# Reading a Nanobody Interface on a DUF493 Domain Protein, One Swap at a Time

The target is a DUF493 domain-containing protein from a Pseudomonadota bacterium, and the stretch used here may be just one domain of it. The binder is a nanobody, a single antibody domain that reaches its target mainly through three loops: CDR1, CDR2 and CDR3. Residues are numbered straight along each chain as shown, not by an antibody scheme.

Target sequence: MQPPRIEFPADYPVKVVARTRATLRLEVDAVFERHFGPLPADGVSERLSAQGQYTSLTYVPRVEREEQLRALHAELVAMEGVMLVL

Starting nanobody: QVQLVESGGGLVQAGGSLRLSCTASGYTFGLLVMAWYRQAPGKERELVAAIYSNGRTNYADSVKGRFTISRDNTKNTVSLQMDSLKPEDTAVYYCNAVRYDPRAGRFEDFWGQGTQVTVSS

Predicted complex (target, then binder):
Amino acid sequence: MQPPRIEFPADYPVKVVARTRATLRLEVDAVFERHFGPLPADGVSERLSAQGQYTSLTYVPRVEREEQLRALHAELVAMEGVMLVL
Amino acid sequence: QVQLVESGGGLVQAGGSLRLSCTASGYTFGLLVMAWYRQAPGKERELVAAIYSNGRTNYADSVKGRFTISRDNTKNTVSLQMDSLKPEDTAVYYCNAVRYDPRAGRFEDFWGQGTQVTVSS
Repeated sequence: MQPPRIEFPADYPVKVVARTRATLRLEVDAVFERHFGPLPADGVSERLSAQGQYTSLTYVPRVEREEQLRALHAELVAMEGVMLVL
Repeated sequence: QVQLVESGGGLVQAGGSLRLSCTASGYTFGLLVMAWYRQAPGKERELVAAIYSNGRTNYADSVKGRFTISRDNTKNTVSLQMDSLKPEDTAVYYCNAVRYDPRAGRFEDFWGQGTQVTVSS
């Protein structure tokens, strides 16, 4: 599947998949807030694997420039326990 | 639509070794992790070891230094080398795989049928 070309600004969905831990949401929220400022609390969705070992978080930040996504991605993939950033 | 088939279980004396194998077939794209769980009679199923798509591993404290999980992506096989076995390692060992579907934002879990490991004293 070919990704669409993205023109900015855009509301761009970002998914973070990580090992479950009690502080995960707070830590990932802080990363997004550093890059994009406050986000709506109800604009983040969370899903767990059947055994609760893995968590998926989905954010939809307003992205003004492509380099914001690159910087965000670099920080997220460096976090302990993060397995996938899409 | 992922089938997991375990092999390698059996009876072994304490201090011995066994190697478990689990082969995944079907649609294996997007597998995030493959893992071994075990369940002894009257106990809850517990994680033994996991290997993630990036190659990192995780072990239960009770098996660290004795068990080694490895993956052969060319054969869609995960293995658990079990050394220095103890009677308390006696359990049914289950292979587990988890897929993440980014379109649906959901996980899918798959389980094998289990293989018995019995460690005699």

Nothing described here has been made or tested in a laboratory; the structures and the binding outcomes are all computed.

How does the starting design sit? In the model it covers a strand-rich face of the target, plus a loop running through S49, A50, Q51 and Q53. From CDR1, L32 rests on the target's V17 and M83, while V33 meets Y54. From CDR2, Y52 lies against R19, Y54 and M83. CDR3 supplies the most contacts. Its Y100 touches K15, V17 and S56 and hydrogen-bonds to S56, its F107 spans V17, L48, S49, Y54, T55 and S56, and its D109 hydrogen-bonds to the backbone of A50. P102 covers L86, and the framework residue W111 leans on Q51. The target side also carries positive charge at K15, R19 and R47, and the binder's own R106 sits near R47.

Each mutant below is compared with the parent, meaning the best design so far. A swap is kept only if the mutant is predicted to beat that parent. Try to answer each question before reading on.

## D109->H

Compare the D109->H mutant with the parent, here the starting design: which is predicted to bind the target more tightly?

The parent does, so D109 stays. In the parent, the D109 side chain hydrogen-bonds to the backbone of the target's A50 and also touches that residue. The mutant gives no reliable picture of what H109 does instead. A likely reason for the loss is that histidine, larger and without aspartate's full negative charge, does not replace that contact well.

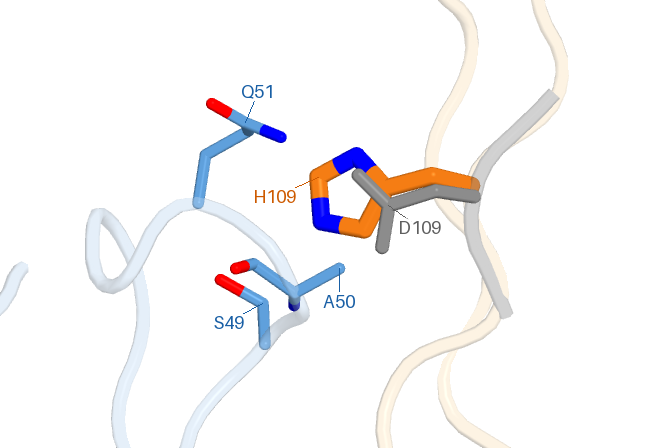
D109->H laid onto the parent's pose, near the target's S49, A50 and Q51, with the old side chain in gray, the new one in orange and the target in blue. Throughout, dashed lines are the polar contacts of just the one model drawn; the text counts only contacts that most of the models share.

## G105->R

Is G105->R predicted to be favourable or unfavourable for binding?

Unfavourable, and the parent keeps its glycine. G105 sits in CDR3 with only light contact to the target's K15, R47 and S56. Where the arginine would settle is uncertain in the model. Still, it brings a long, positively charged side chain to a spot beside two positive target residues, so charge repulsion is a reasonable suspect.

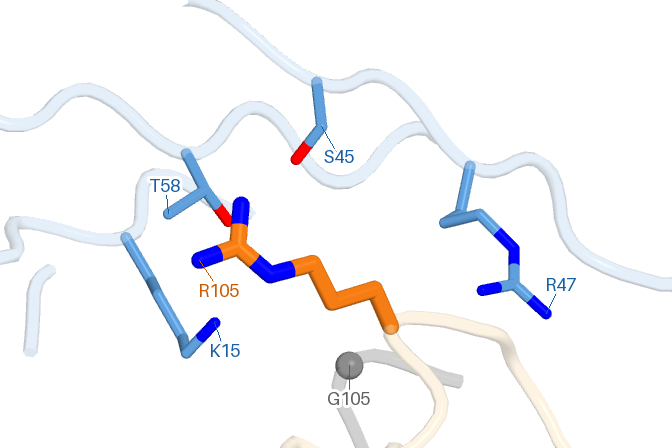
G105->R laid onto the parent's pose, near the target's K15, S45, R47 and T58.

## Y100->M

Does the Y100->M mutant retain less predicted affinity for the target than the parent?

Yes, it retains less, and Y100 remains. The tyrosine lies against K15, V17 and S56 of the target and hydrogen-bonds to S56. No dependable arrangement emerges for M100. Methionine is greasy and flexible, but it has neither the aromatic ring nor the hydroxyl group, and losing both probably weakens this part of CDR3.

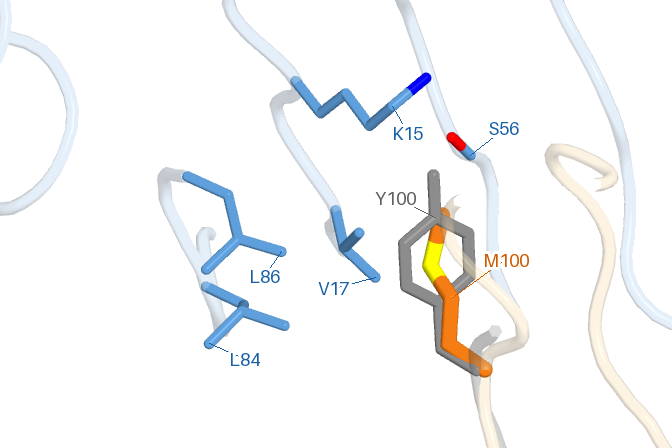
Y100->M laid onto the parent's pose, near the target's K15, V17, S56, L84 and L86.

## Y52->F

Any predicted binding penalty from Y52->F?

Yes, a penalty, so the tyrosine stays. Y52, in CDR2, rests on the target's R19, Y54 and M83. Phenylalanine keeps the ring and drops only the hydroxyl, yet the parent shows no hydrogen bond from Y52 that would be lost. With the mutant's own contacts unresolved, the model leaves this result unexplained.

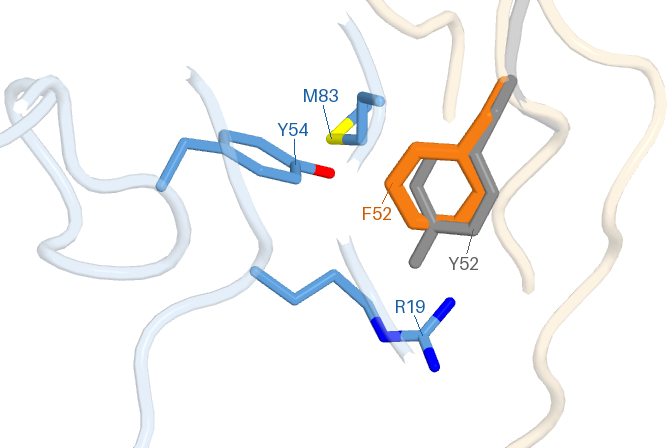
Y52->F laid onto the parent's pose, near the target's R19, Y54 and M83.

## Y52->R

Suppose you are working through a panel of designs and want a second opinion: is Y52->R predicted to make the binder stick better to the target?

No, it is predicted to make binding worse, and Y52 stays in the parent. The residue it replaces touches the target's R19, Y54 and M83. The new contacts cannot be read with confidence, but arginine would place a positive charge near the positive R19, which probably counts against it.

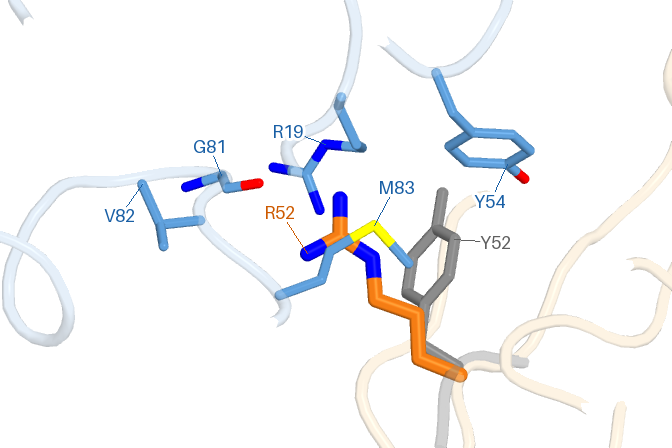
Y52->R laid onto the parent's pose, near the target's R19, Y54, G81, V82 and M83.

## Y52->H

Real talk: is Y52->H bad news for predicted binding?

Yes, predicted binding suffers, and the parent is unchanged. The same three target residues, R19, Y54 and M83, lose their tyrosine partner. Histidine is a smaller, more polar ring, and it offers no negative charge to the neighboring R19. That may be why it falls short, though its placement in the model is too unsure to confirm this.

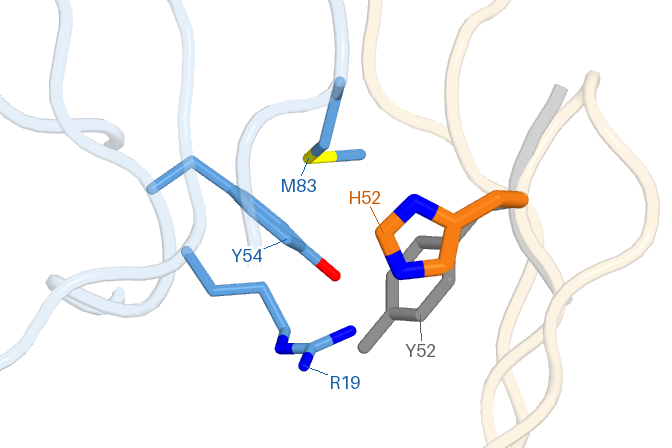
Y52->H laid onto the parent's pose, near the target's R19, Y54 and M83.

## D109->R

Back to CDR3: which is predicted to bind more tightly, the D109->R mutant or the parent?

The parent, so D109 is retained again. As before, the swap removes the aspartate whose side chain hydrogen-bonds to the backbone of the target's A50. Arginine is much longer and reverses the charge, so it is unlikely to fill the same role. The model does not show convincingly where it goes instead.

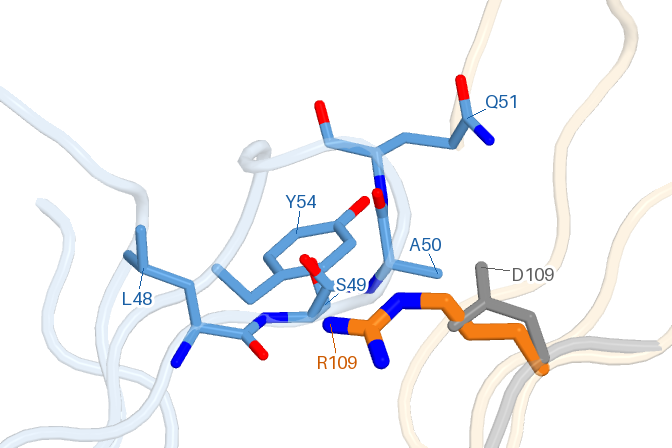
D109->R laid onto the parent's pose, near the target's L48, S49, A50, Q51 and Y54.

## Y52->W

Is Y52->W predicted to be favourable or unfavourable?

Unfavourable; the parent keeps Y52. Tryptophan is aromatic like tyrosine but bulkier, and the site beside the target's R19, Y54 and M83 may not accommodate the extra size. That is a tentative reading, since the mutant's contacts are not clearly defined.

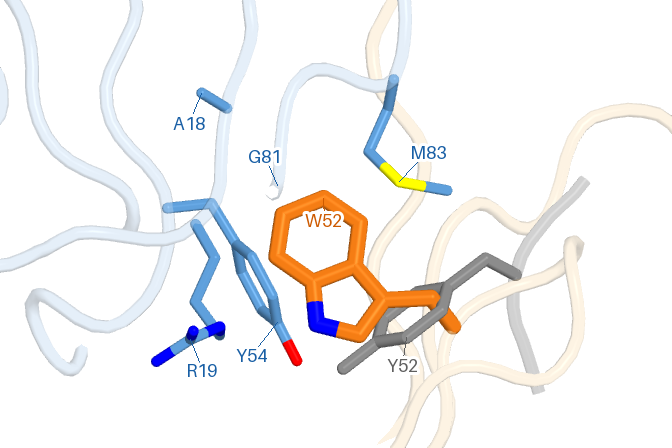
Y52->W, near the target's A18, R19, Y54, G81 and M83.

## Y52->E

Does the Y52->E mutant retain less predicted affinity than the parent?

No, it is predicted to hold more, and E52 is carried forward into a new parent. The glutamate still touches R19, Y54 and M83, as the tyrosine did, but now forms a salt bridge with R19 and a hydrogen bond to Y54. Pairing a negative side chain with the target's positive R19 is the likely source of the gain, and none of the other residues tried here could offer it.

The surroundings shift too. F29 now reaches L86, and L32 gains Y54 and L84, while V98 leaves Y54 and D109 no longer rests on A50. These changes may also contribute.

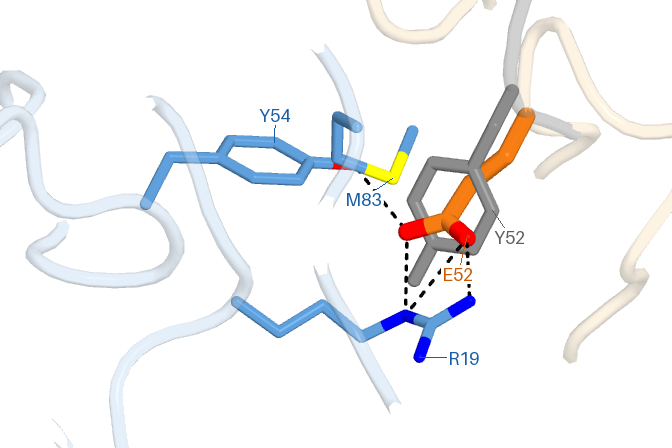
Y52->E, near the target's R19, Y54 and M83.

## F107->W

Any predicted binding penalty from F107->W?

Yes, and a large one, so F107 stays. In the parent, this CDR3 phenylalanine is surrounded by target residues: V17, R47, L48, S49, Y54, T55 and S56. Tryptophan is also aromatic and water-avoiding, so the suspect is its size: a residue with so many neighbors may have little room to grow. The model offers no trustworthy view of W107 to check this.

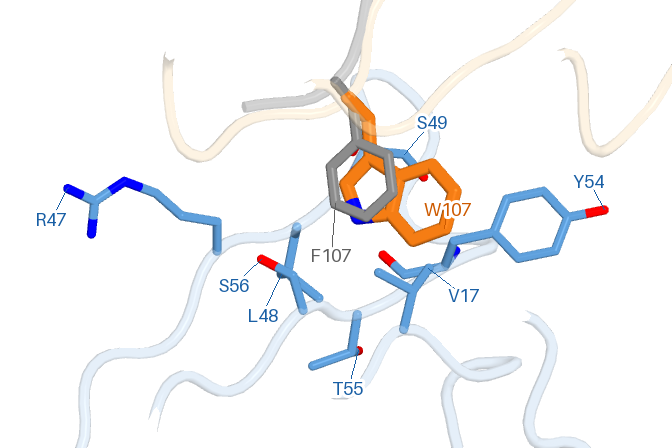
F107->W laid onto the parent's pose, near the target's V17, R47, L48, S49, Y54, T55 and S56.

## V33->Y

For the same panel, another opinion: is V33->Y predicted to improve the binder's grip on the target?

Yes, predicted binding improves, and Y33 joins E52 in the new parent. V33 sits in CDR1 against the target's Y54, and Y33 meets that same residue. No new partner appears, so the contacts alone do not account for the gain. A larger, aromatic side chain may simply cover Y54 better than valine does.

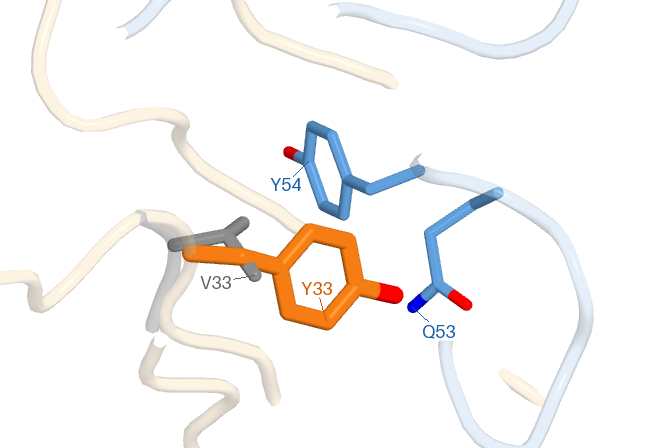
V33->Y, near the target's Q53 and Y54.

## Y33->E

Real talk: is replacing that new tyrosine, Y33->E, bad news for predicted binding?

No, good news: predicted binding rises again, and the parent now carries E33 and E52. The glutamate keeps its contact with the target's Y54 and adds hydrogen bonds to both Y54 and Q53. Those polar contacts, which neither valine nor tyrosine showed here, probably explain the step up.

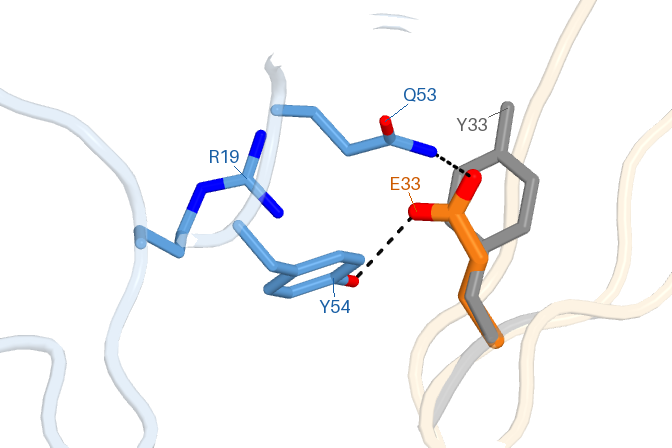
Y33->E, near the target's R19, Q53 and Y54.

## G105->A

Compare the G105->A mutant with the parent: which is predicted to bind more tightly?

Neither; they look equivalent, and the parent keeps G105. In the current parent, the backbone of this residue hydrogen-bonds to the target's R47, and the alanine's backbone does the same. Alanine adds only a small, uncharged group, so it makes sense that little changes.

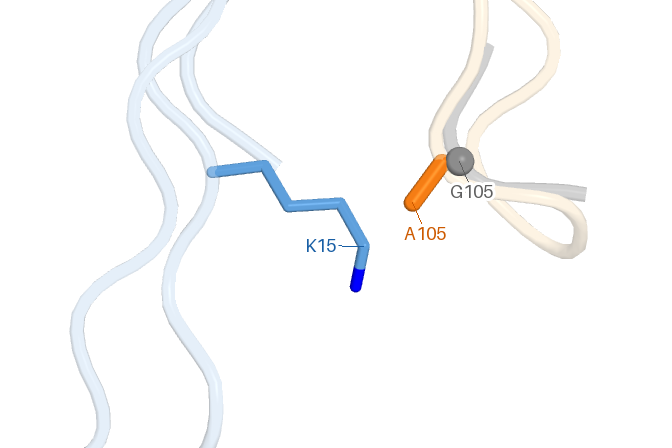
G105->A, near the target's K15.

## F107->M

Is F107->M predicted to be favourable or unfavourable for binding?

Unfavourable, so F107 remains. Methionine still touches L48, S49, Y54, T55 and S56 of the target but loses V17. Nearby, L32 lets go of M83, and the backbone hydrogen bond from G105 to R47 disappears. New contacts form as well, including Y100 with L84 and a backbone hydrogen bond from P102 to K15, but they evidently do not make up the difference. The flexible methionine is probably a poorer filler here than the flat phenylalanine ring.

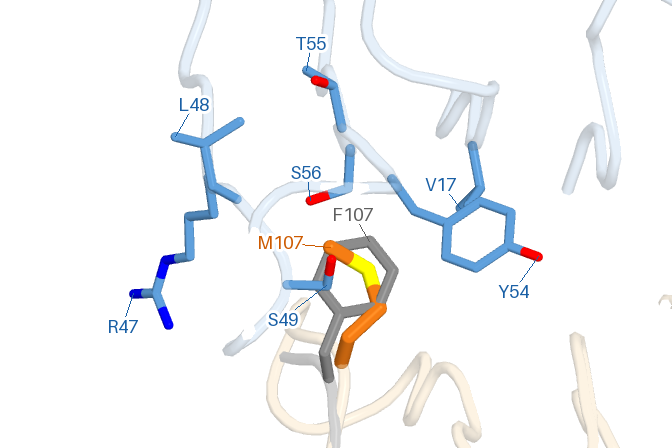
F107->M, near the target's V17, R47, L48, S49, Y54, T55 and S56.

## Y100->G

Does the Y100->G mutant retain less predicted affinity than the parent?

Yes, far less, and Y100 stays. By now the tyrosine covers the target's K15, V17, S56 and L86. Glycine has no side chain to put there, and no lasting contact replaces it. L32 also loses V17 and M83, and the G105 backbone loses its hydrogen bond to R47. Removing so much contact surface is the simplest explanation.

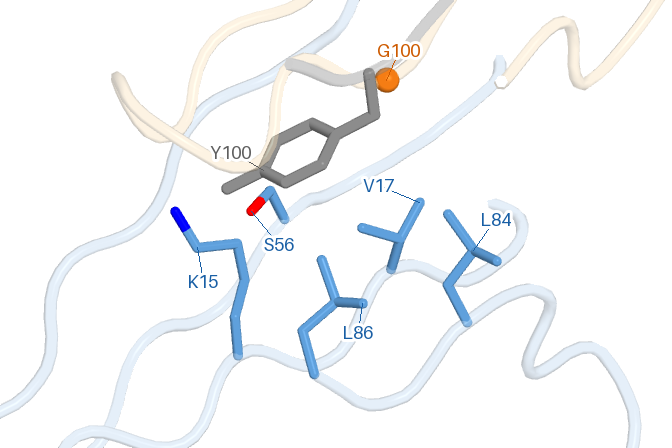
Y100->G, near the target's K15, V17, S56, L84 and L86.

## R106->Q

Any predicted binding penalty from R106->Q?

None, and no bonus either, so the parent keeps R106. Both the arginine and the glutamine only graze the target's R47. Removing a positive charge near another might have been expected to help, but with contact this slight it seems to matter little. The mutant also loses the G105 backbone hydrogen bond to R47 without a visible cost.

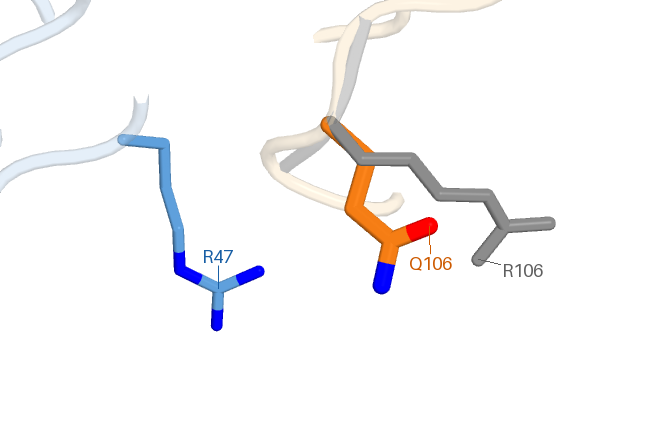
R106->Q, near the target's R47.

## The design that comes out on top

The overall best is the mutant carrying E33 and E52, with every other residue as in the starting design. It is predicted to bind far better than the start, and its modelled interface is confident.

Final nanobody: QVQLVESGGGLVQAGGSLRLSCTASGYTFGLLEMAWYRQAPGKERELVAAIESNGRTNYADSVKGRFTISRDNTKNTVSLQMDSLKPEDTAVYYCNAVRYDPRAGRFEDFWGQGTQVTVSS

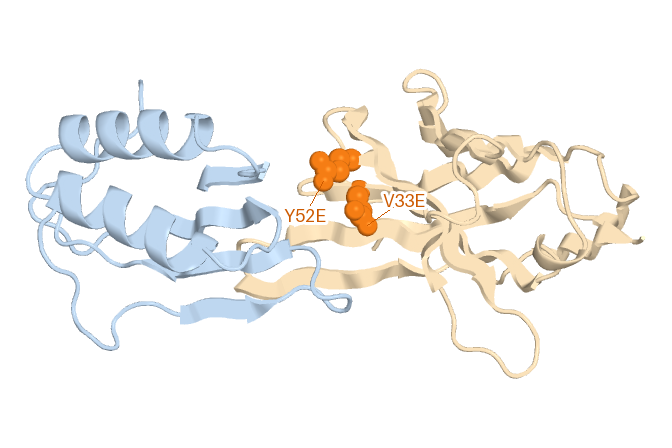
The whole final complex, with the target in pale blue, the binder in pale orange and the side chains that differ from the start as orange spheres.

## What this target wants from a binder

The predictions favor negative charge at two places on the binder. Position 52 wants an acid facing the target's R19: glutamate does well there, while phenylalanine, arginine, histidine and tryptophan all fall behind tyrosine. Position 33 favors a side chain that can hydrogen-bond with Q53 and Y54. Glutamate leads, though tyrosine also improves on valine.

CDR3 supplies the bulk. Position 100 calls for tyrosine over the target's K15, V17, S56 and L86, since methionine weakens predicted binding and glycine ruins much of it. Position 107 suits phenylalanine; methionine costs something, and the larger tryptophan costs a great deal. L32 and P102 also cover water-avoiding target residues, but no swap tests them directly.

Position 105 tolerates glycine or alanine but not arginine, so keep it small and avoid adding positive charge near K15 and R47. Position 106 looks permissive, at least between arginine and glutamine. At position 109, aspartate beats histidine and arginine, but both were tried before E52 and E33 arrived, and D109 is not among the main contacts of the final model, so that lesson is less certain.